# A nanobody against ribosomal protein uL23

The target is uL23, a protein of the large ribosomal subunit.

Target sequence: MSMTEVKISEERKYDIVRAPVITEKATLIGEHGQVIFRVPLDATKPEIKAAVEGLFKVKVKAVNTLRSKGKVKRFRGTVGKRSDTKKAIVTLAEGHSIDVTTGI

Starting nanobody: QVQLVESGGGLVQAGGSLRLSCAASGSISEINSMGWYRQAPGKQRELVAVIFDGGPPYYADSVEGRSTISSDNAKNTVYLQLSSLKPEDTAVYYCNAIIRDDSGRIKLYLYWGQGTQVTVSS

A model of the two together, with the target as the first chain:
Amino acid sequence: MSMTEVKISEERKYDIVRAPVITEKATLIGEHGQVIFRVPLDATKPEIKAAVEGLFKVKVKAVNTLRSKGKVKRFRGTVGKRSDTKKAIVTLAEGHSIDVTTGI
Amino acid sequence: QVQLVESGGGLVQAGGSLRLSCAASGSISEINSMGWYRQAPGKQRELVAVIFDGGPPYYADSVEGRSTISSDNAKNTVYLQLSSLKPEDTAVYYCNAIIRDDSGRIKLYLYWGQGTQVTVSS
């Protein structure tokens, strides 16, 4: 299914693309034209597409999202829980690629 | 062909401050973003702060309010000012850059620096 196009403010684009998750594991995903980003829980797939295309100046083919449950932590006998997180797996259109080159 | 060189790490007392620098050199076509990650012993590498070209900085929750990222585009250099440092901020800090190449197909290249150690004593 094609994604509905939306327009979002520049400020919203920066809020959506909070942290590209770029690790050694992301190298393998990047070889398939995918990039993983940490995004707000309320970010929608069309918003994520608009933000990535605007910030990275690429064409996005698809967006898939994953929600991870927060972890439980103890602090001085008190149980605490971290917030849930959301990741976006962004697939780039043909003719666009991510070539991960380690600087080492 | 792009090299990132970090500097400014060291040993500092809790409550203190440090300024990290990262200079990019080599065949730099267009800097899409530059930022900082850190990795403490036994933990995963995590984002600290990042700047996209033309955008405001973004900070991880763990350092928000205690860090400032800035750039000097003329020098292809990004800075990370860390303040109110805590022992849990002890880590190797890595510079990261995403370089954009439009000369043919659009490509994004990811580069990492070698890292600089920050140690915060209590």
């Amino acid at each position: 299914m094609s994604m509905t196009e939306v327009k979002i403010s520049e400020e919203r684009k920066y809020d959506i693309v909070r942290a590209p998750v770029i690790t050694e594991k992301a190298t393998l995903i990047g070889e398939h034209g995918q990039v993983i980003f940490r995004v707000p829980l309320d970010a929608t797939k069309p918003e994520i597409k608009a933000a990535v295309e605007g910030l990275f100046k690429v064409k996005v083919k698809a967006v898939n999202t994953l929600r991870s449950k927060g972890k439980v932590k103890r602090f001085r006998g008190t149980v605490g829980k971290r917030s849930d997180t959301k990741k976006a797996i962004v697939t780039l259109a043909e003719g666009h690629s991510i070539d991960v080159t380690t600087g080492i | 062909q792009v090299q990132l060189v970090e500097s400014g790490g060291g040993l500092v007392q809790a409550g203190g401050s440090l300024r990290l620098s990262c200079a990019a050199s080599g065949s730099i076509s267009e800097i899409n973003s530059m930022g900082w990650y850190r990795q403490a012993p036994g933990k995963q590498r995590e984002l600290v702060a990042v700047i996209f070209d033309g955008g405001p900085p973004y900070y991880a929750d763990s350092v928000e309010g205690r860090s400032t990222i800035s750039s000097d585009n003329a020098k292809n250099t990004v800075y990370l000012q860390l303040s109110s440092l805590k022992p849990e901020d002890t880590a190797v800090y890595y510079c990261n850059a995403i370089i954009r190449d439009d000369s043919g197909r659009i490509k994004l290249y990811l580069y990492w620096g070698q890292g600089t150690q920050v140690t915060v004593s209590s």

The site combines helical residues, including target Y14, L55 and F56, with a strand running from H96 to D99. The binder's CDR2 loop meets the helices, while CDR3 pairs with the strand and rests against target F56. Numbering is sequential along each chain rather than by an antibody scheme. All structures and binding changes here are computed, not measured. Each trial modifies the template, the best design so far.

## Trial 1

G55->Y, in CDR2, probably leaves the binder gripping the target more tightly, according to the prediction. Glycine only grazes target Y14. Tyrosine lies against target E10, K13, Y14, G54 and L55, hydrogen-bonding to K13 and the G54 backbone, so its ring plausibly fills vacant space along the helices. Binder F52 also gains a backbone hydrogen bond to target Y14. The edit is kept.

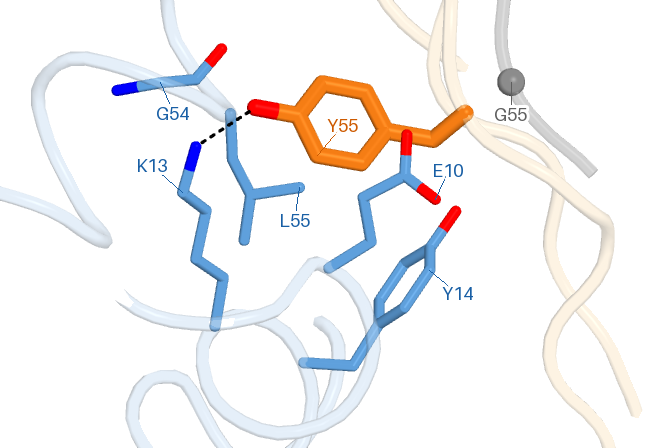
G55->Y beside target E10, K13, Y14, G54 and L55, with the old binder laid onto the new pose (old residue gray, new orange, target blue). Dashes in these pictures mark polar contacts in a single prediction; some don't hold up in repeat predictions, and the text doesn't count them.

## Trial 2

Should I98->F, I106->V and L110->Q be made in CDR3, recognition is predicted to improve. Binder F98 extends its hydrophobic contact from target F56 to I98 and V100. Binder V106 preserves the strand pairing, while Q110 gives up target I22 and adds a hydrogen bond to the target V100 backbone. Fuller packing and the new bond may both help, but neither is isolated. All three edits join the template.

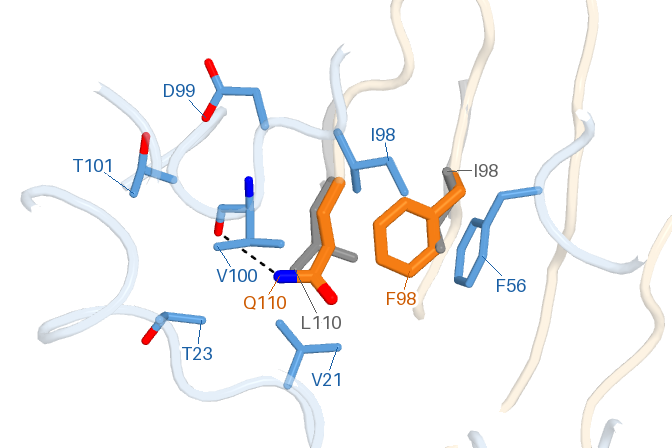
L110->Q and I98->F with target F56, I98, D99 and V100.

## Trial 3

For the variant with D53->N, Y55->G, F98->V and R100->L, predicted binding seems far weaker than for the template. No reliable pose emerges. The edits remove the charge paired with target K57, the rings at binder positions 55 and 98, and the arginine bonded to the target F56 backbone. Any of these losses could contribute.

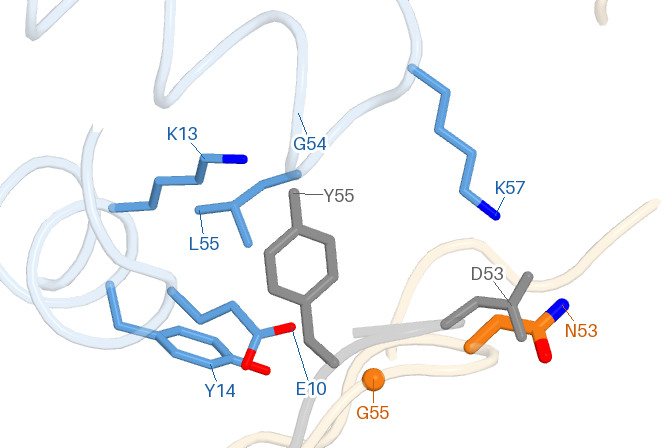
Y55->G and D53->N laid onto the template's pose, near target K13, Y14 and K57.

## Trial 4

L108->A probably leaves the binder holding on far less tightly, the model indicates. This CDR3 leucine nestles against target F56 and I98 while its backbone pairs with S97 and D99. The variant cannot be placed with confidence. Since alanine can still form backbone bonds, lost hydrophobic bulk is the likely cause.

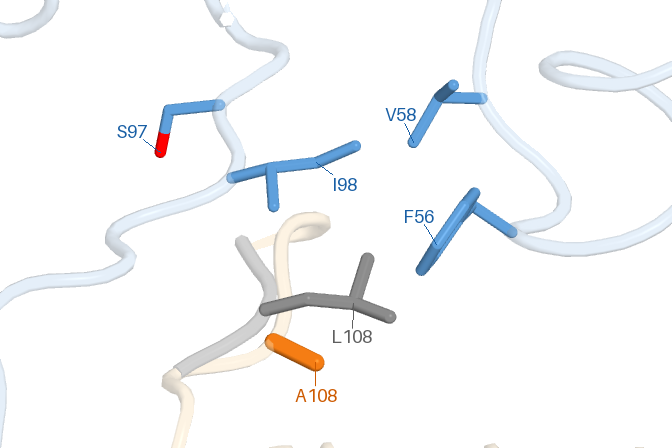
L108->A laid onto the template's pose, near target F56, V58, S97 and I98.

## Trial 5

Should F98->L, R100->V, V106->G and Y111->N be made, recognition is expected to deteriorate sharply. In the template, these CDR3 residues touch target F56 and the stretch in and around the strand. The variant has no dependable pose, so reduced packing and a more flexible loop are only possible explanations.

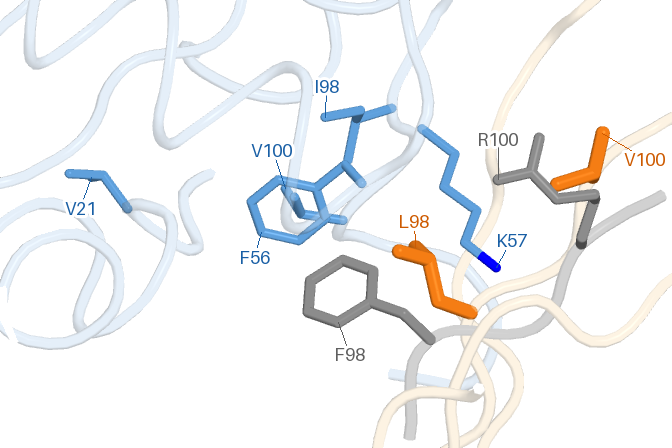
F98->L and R100->V with target F56, K57, I98 and V100.

## Trial 6

With V50->Y, Y55->E, R100->L and Y111->D, computed binding strength seems far below the template's. The geometry is unresolved. Glutamate would replace a well-packed ring with negative charge near target E10, and binder Y50 might crowd target Y14, but the edits cannot be judged separately.

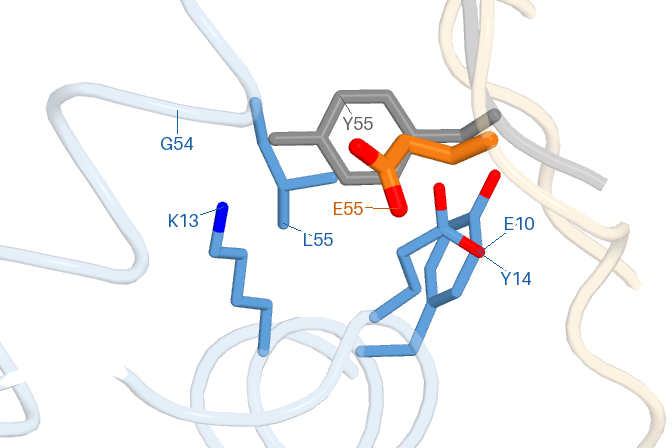
Y55->E laid onto the template's pose, near target E10, K13 and Y14.

## Trial 7

I51->T, R100->Y and V106->I probably loosen the binder's modelled hold. Local contacts change little: binder T51 still skims target Y14, Y100 still bonds to the target F56 backbone, and I106 loses the backbone bond to target G95. Elsewhere, binder D53 trades its salt bridge with target K57 for a backbone bond, and binder F98 leaves target V100. These small losses may add up, and the template stands.

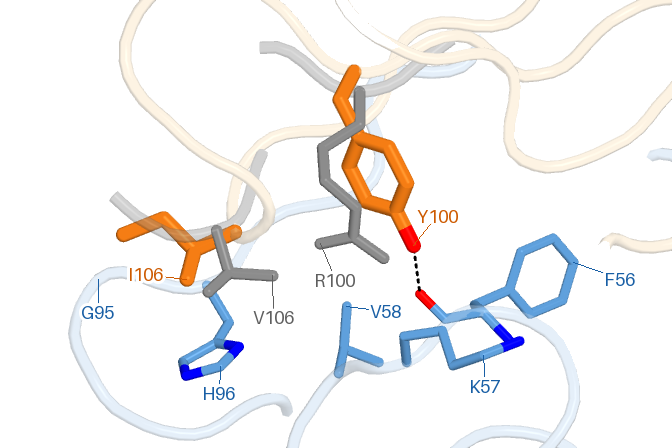
V106->I and R100->Y with target F56, K57, G95 and H96.

## Trial 8

Should N32->D, Y55->R and Y58->L be made, predicted recognition deteriorates greatly. In the template, binder N32 bonds to the target L55 backbone, Y55 covers the helices, and Y58 engages target Y14, D15 and R18. No trustworthy pose remains, perhaps because both rings beside target Y14 are gone and arginine would approach the positive target K13.

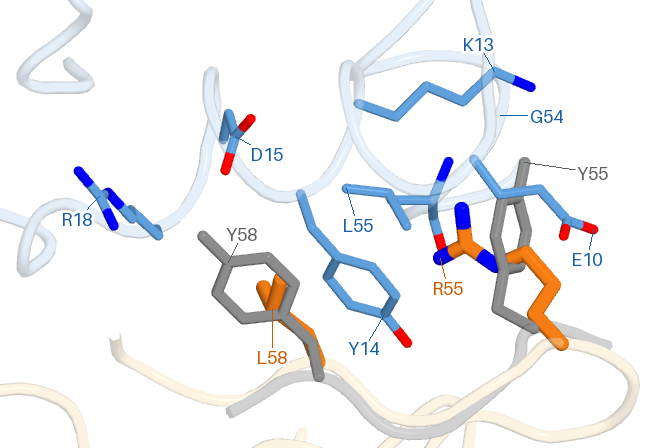
Y55->R and Y58->L laid onto the template's pose, near target K13, Y14, D15 and R18.

## Trial 9

Modelled binding strength for the F98->Y variant seems much lower than for the template. The ring keeps target F56 and I98 but loses V100. Binder F52 also loses its backbone bond to target Y14, although binder W112 picks up target I22. Only a hydroxyl is added, which suggests that this hydrophobic patch accommodates a polar tip poorly.

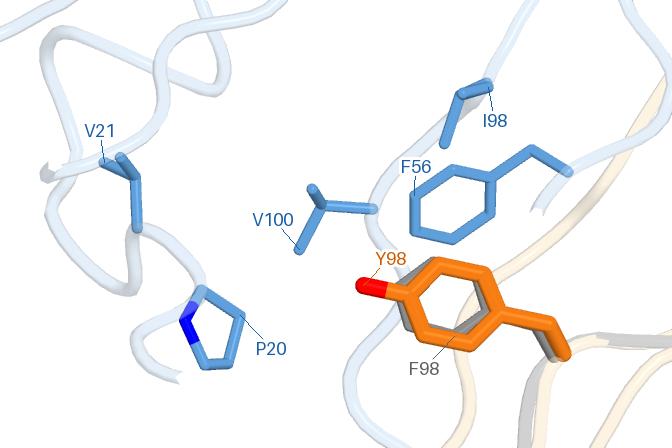
F98->Y with target P20, V21, F56, I98 and V100.

## Trial 10

L108->K probably leaves the binder much less tightly bound in the model. The nanobody adopts a different pose, where lysine merely brushes target Y14 and I104. Leucine's packing and strand pairing both vanish, presumably because burying a charge against target F56 and I98 is costly.

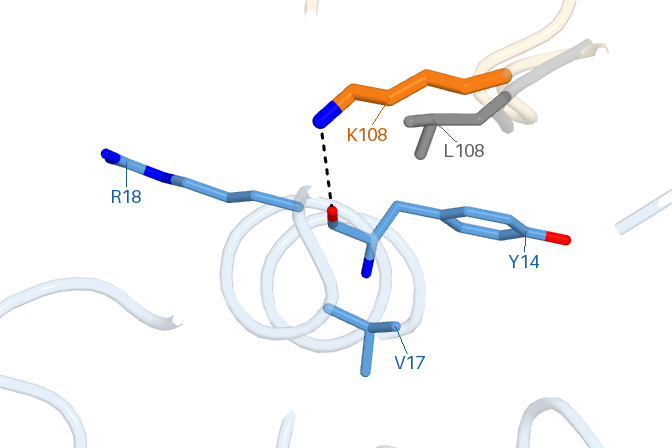
L108->K near target Y14, V17 and R18, with the old binder laid onto the new pose.

## Trial 11

Should V50->I, D53->S, P56->S and Y58->N be made in CDR2, recognition is expected to improve. Binder I50 stays against target Y14, and S53 replaces the salt bridge to target K57 with a backbone bond. Binder S56 keeps a backbone bond to target Y14 and adds another to E10. Binder N58 releases target D15 and R18, bonding to E11 while still touching Y14. Small polar residues may fit this rim better, though no single edit can be credited. All four enter the template.

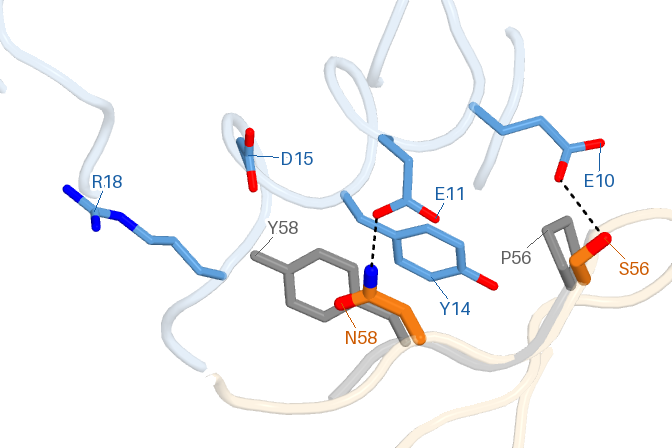
Y58->N and P56->S with target E10, E11, Y14, D15 and R18.

## Trial 12

For Y55->R, S56->H, L108->N and Y109->W together, predicted affinity seems far lower than for the template. The pose shifts: binder R55 finds no stable partner, H56 loses serine's backbone bonds, and W109 hardly reaches target D99. Binder N108 retains leucine's contacts, although an amide presumably suits those hydrophobic surroundings less well.

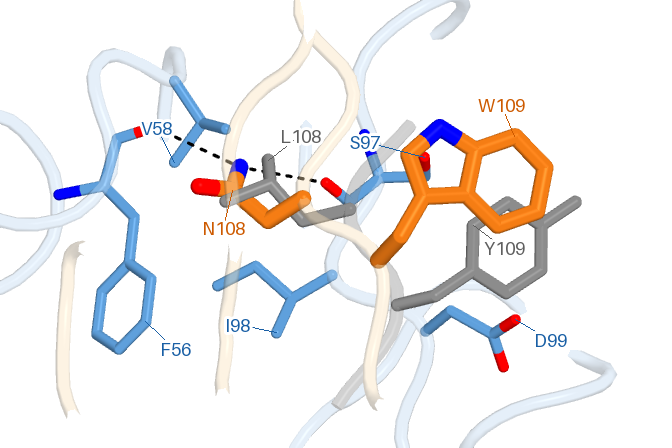
L108->N and Y109->W with target F56, S97, I98 and D99.

## Trial 13

N58->V, K107->W and L108->S probably leave the computed complex far weaker. No convincing arrangement is found. Valine cannot reproduce asparagine's bond to target E11, whereas binder K107 has little contact to lose. Serine removes hydrophobic bulk at binder position 108, which, judging by alanine, could alone suffice.

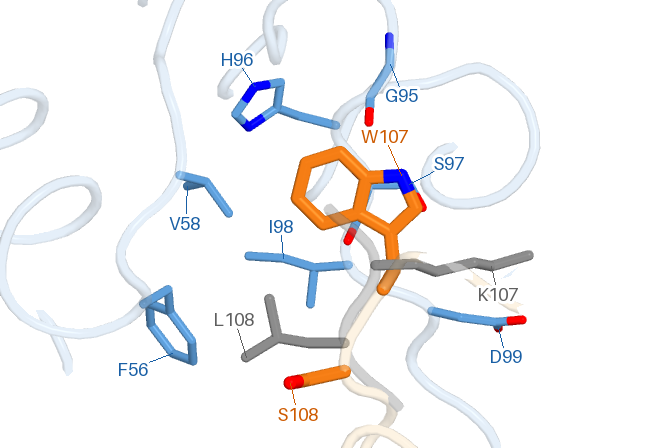
L108->S and K107->W laid onto the template's pose, near target F56, S97 and I98.

## Trial 14

Should F52->Y, S56->H, L108->Y and Y111->N be made, modelled recognition falls steeply. In a shifted pose, binder Y108 sits on target P20, I22 and V100, and neither it nor binder Y52 retains contact with target F56. Pairing between binder position 108 and target S97 also breaks. Tyrosine may be too large for leucine's place, though the other edits may contribute.

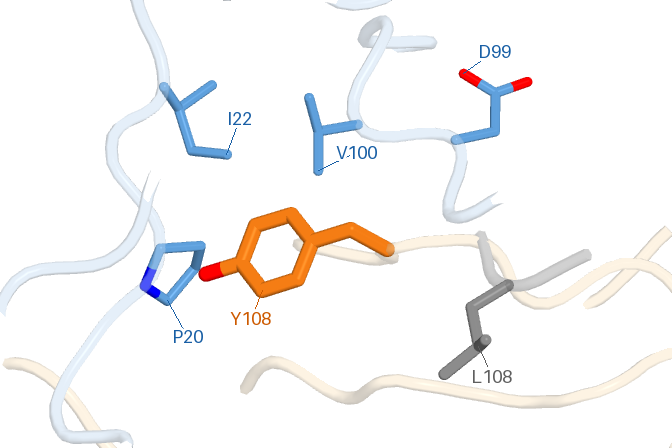
L108->Y near target P20, I22, D99 and V100, with the old binder laid onto the new pose.

## Trial 15

With S56->F, N58->R, V106->N and Q110->I, expected binding strength seems far below the template's. As the pose shifts, binder I110 gains target I98 and T101, and binder R58 forms a salt bridge with target D15 but nears the like-charged R18. Backbone bonds to target E10, Y14, K57 and G95 disappear, plausibly outweighing the gains.

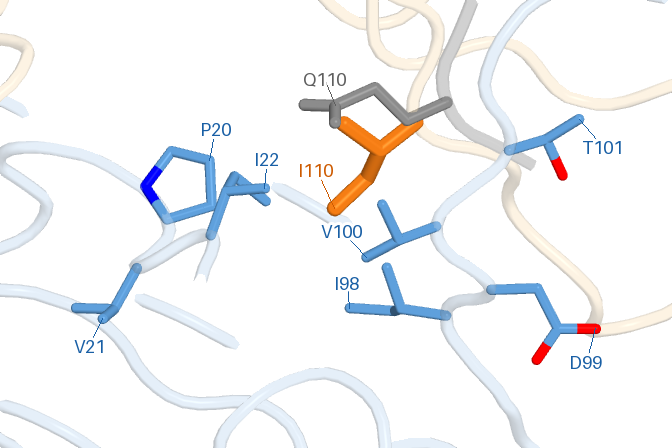
Q110->I with target I98, D99, V100 and T101.

## Trial 16

N32->F, I51->V, F98->I and Q110->I probably leave the binder with a much weaker predicted grip. The edits remove the amide bonded to the target L55 backbone and the ring on target F56 and I98. The pose is too uncertain to reveal a cause, and the starting design does accommodate isoleucine at binder position 98.

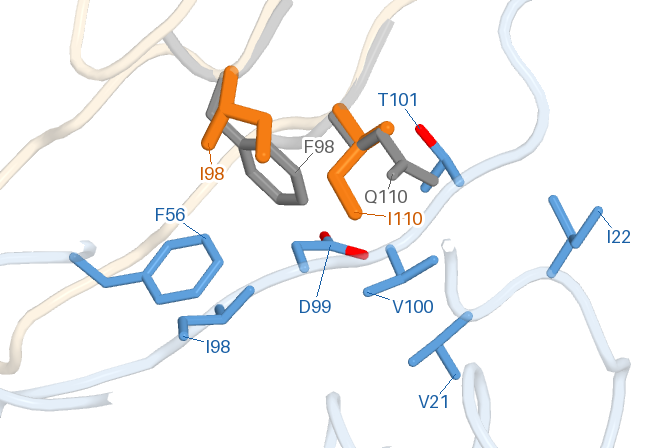
Q110->I and F98->I laid onto the template's pose, near target F56, I98, D99 and V100.

## Trial 17

Should F52->L, P57->L, R100->Y and V106->I be made, recognition is predicted to deteriorate severely. No pose is well supported. Leucine may fail to span target Y14, L55 and F56 as binder F52 does. Binder P57 has no lasting target contact but could shape CDR2, and the other two edits also appear in the weaker variant of trial 7.

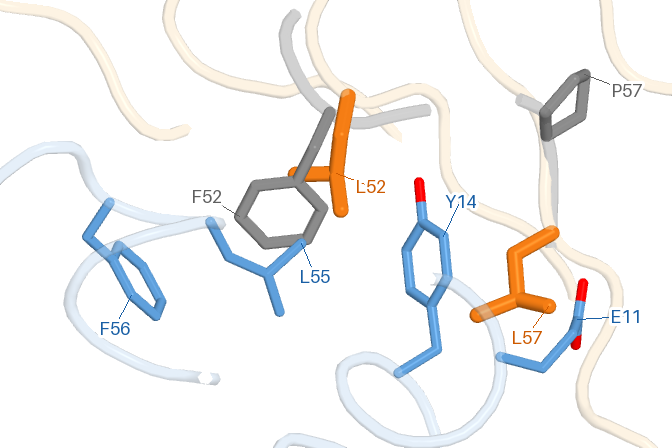
F52->L and P57->L laid onto the template's pose, near target E11, Y14, L55 and F56.

## What uL23 wants from a binder

The best design is the template from trial 11, predicted to bind far better than the start, with a confidently modelled interface. It carries V50->I, D53->S, G55->Y, P56->S, Y58->N, I98->F, I106->V and L110->Q.

Final sequence: QVQLVESGGGLVQAGGSLRLSCAASGSISEINSMGWYRQAPGKQRELVAIIFSGYSPNYADSVEGRSTISSDNAKNTVYLQLSSLKPEDTAVYYCNAFIRDDSGRVKLYQYWGQGTQVTVSS

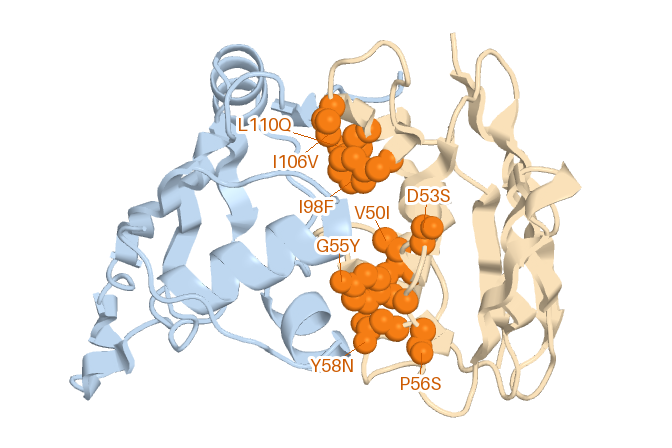
The final complex, with the target pale blue, the binder pale orange and side chains differing from the start as orange spheres.

The predictions favor a hydrophobic core, with binder L108 and F98 against target F56 and I98, and a tyrosine at binder position 55 that both covers and hydrogen-bonds to the helices. Single edits support each of these choices.

On the less direct evidence of combined edits, they favor binder F52 spanning target Y14, L55 and F56, and small, neutral polar residues at binder positions 53, 56 and 58. They also favor keeping the backbones of binder V106, L108 and Q110 paired with the target strand, and binder N32 and R100 bonded to the backbone of target L55 and F56, respectively.

The predictions disfavor shrinking or charging binder position 108, adding a hydroxyl at 98 and stripping the ring from 55. New peripheral contacts are not expected to compensate for disturbing these anchors.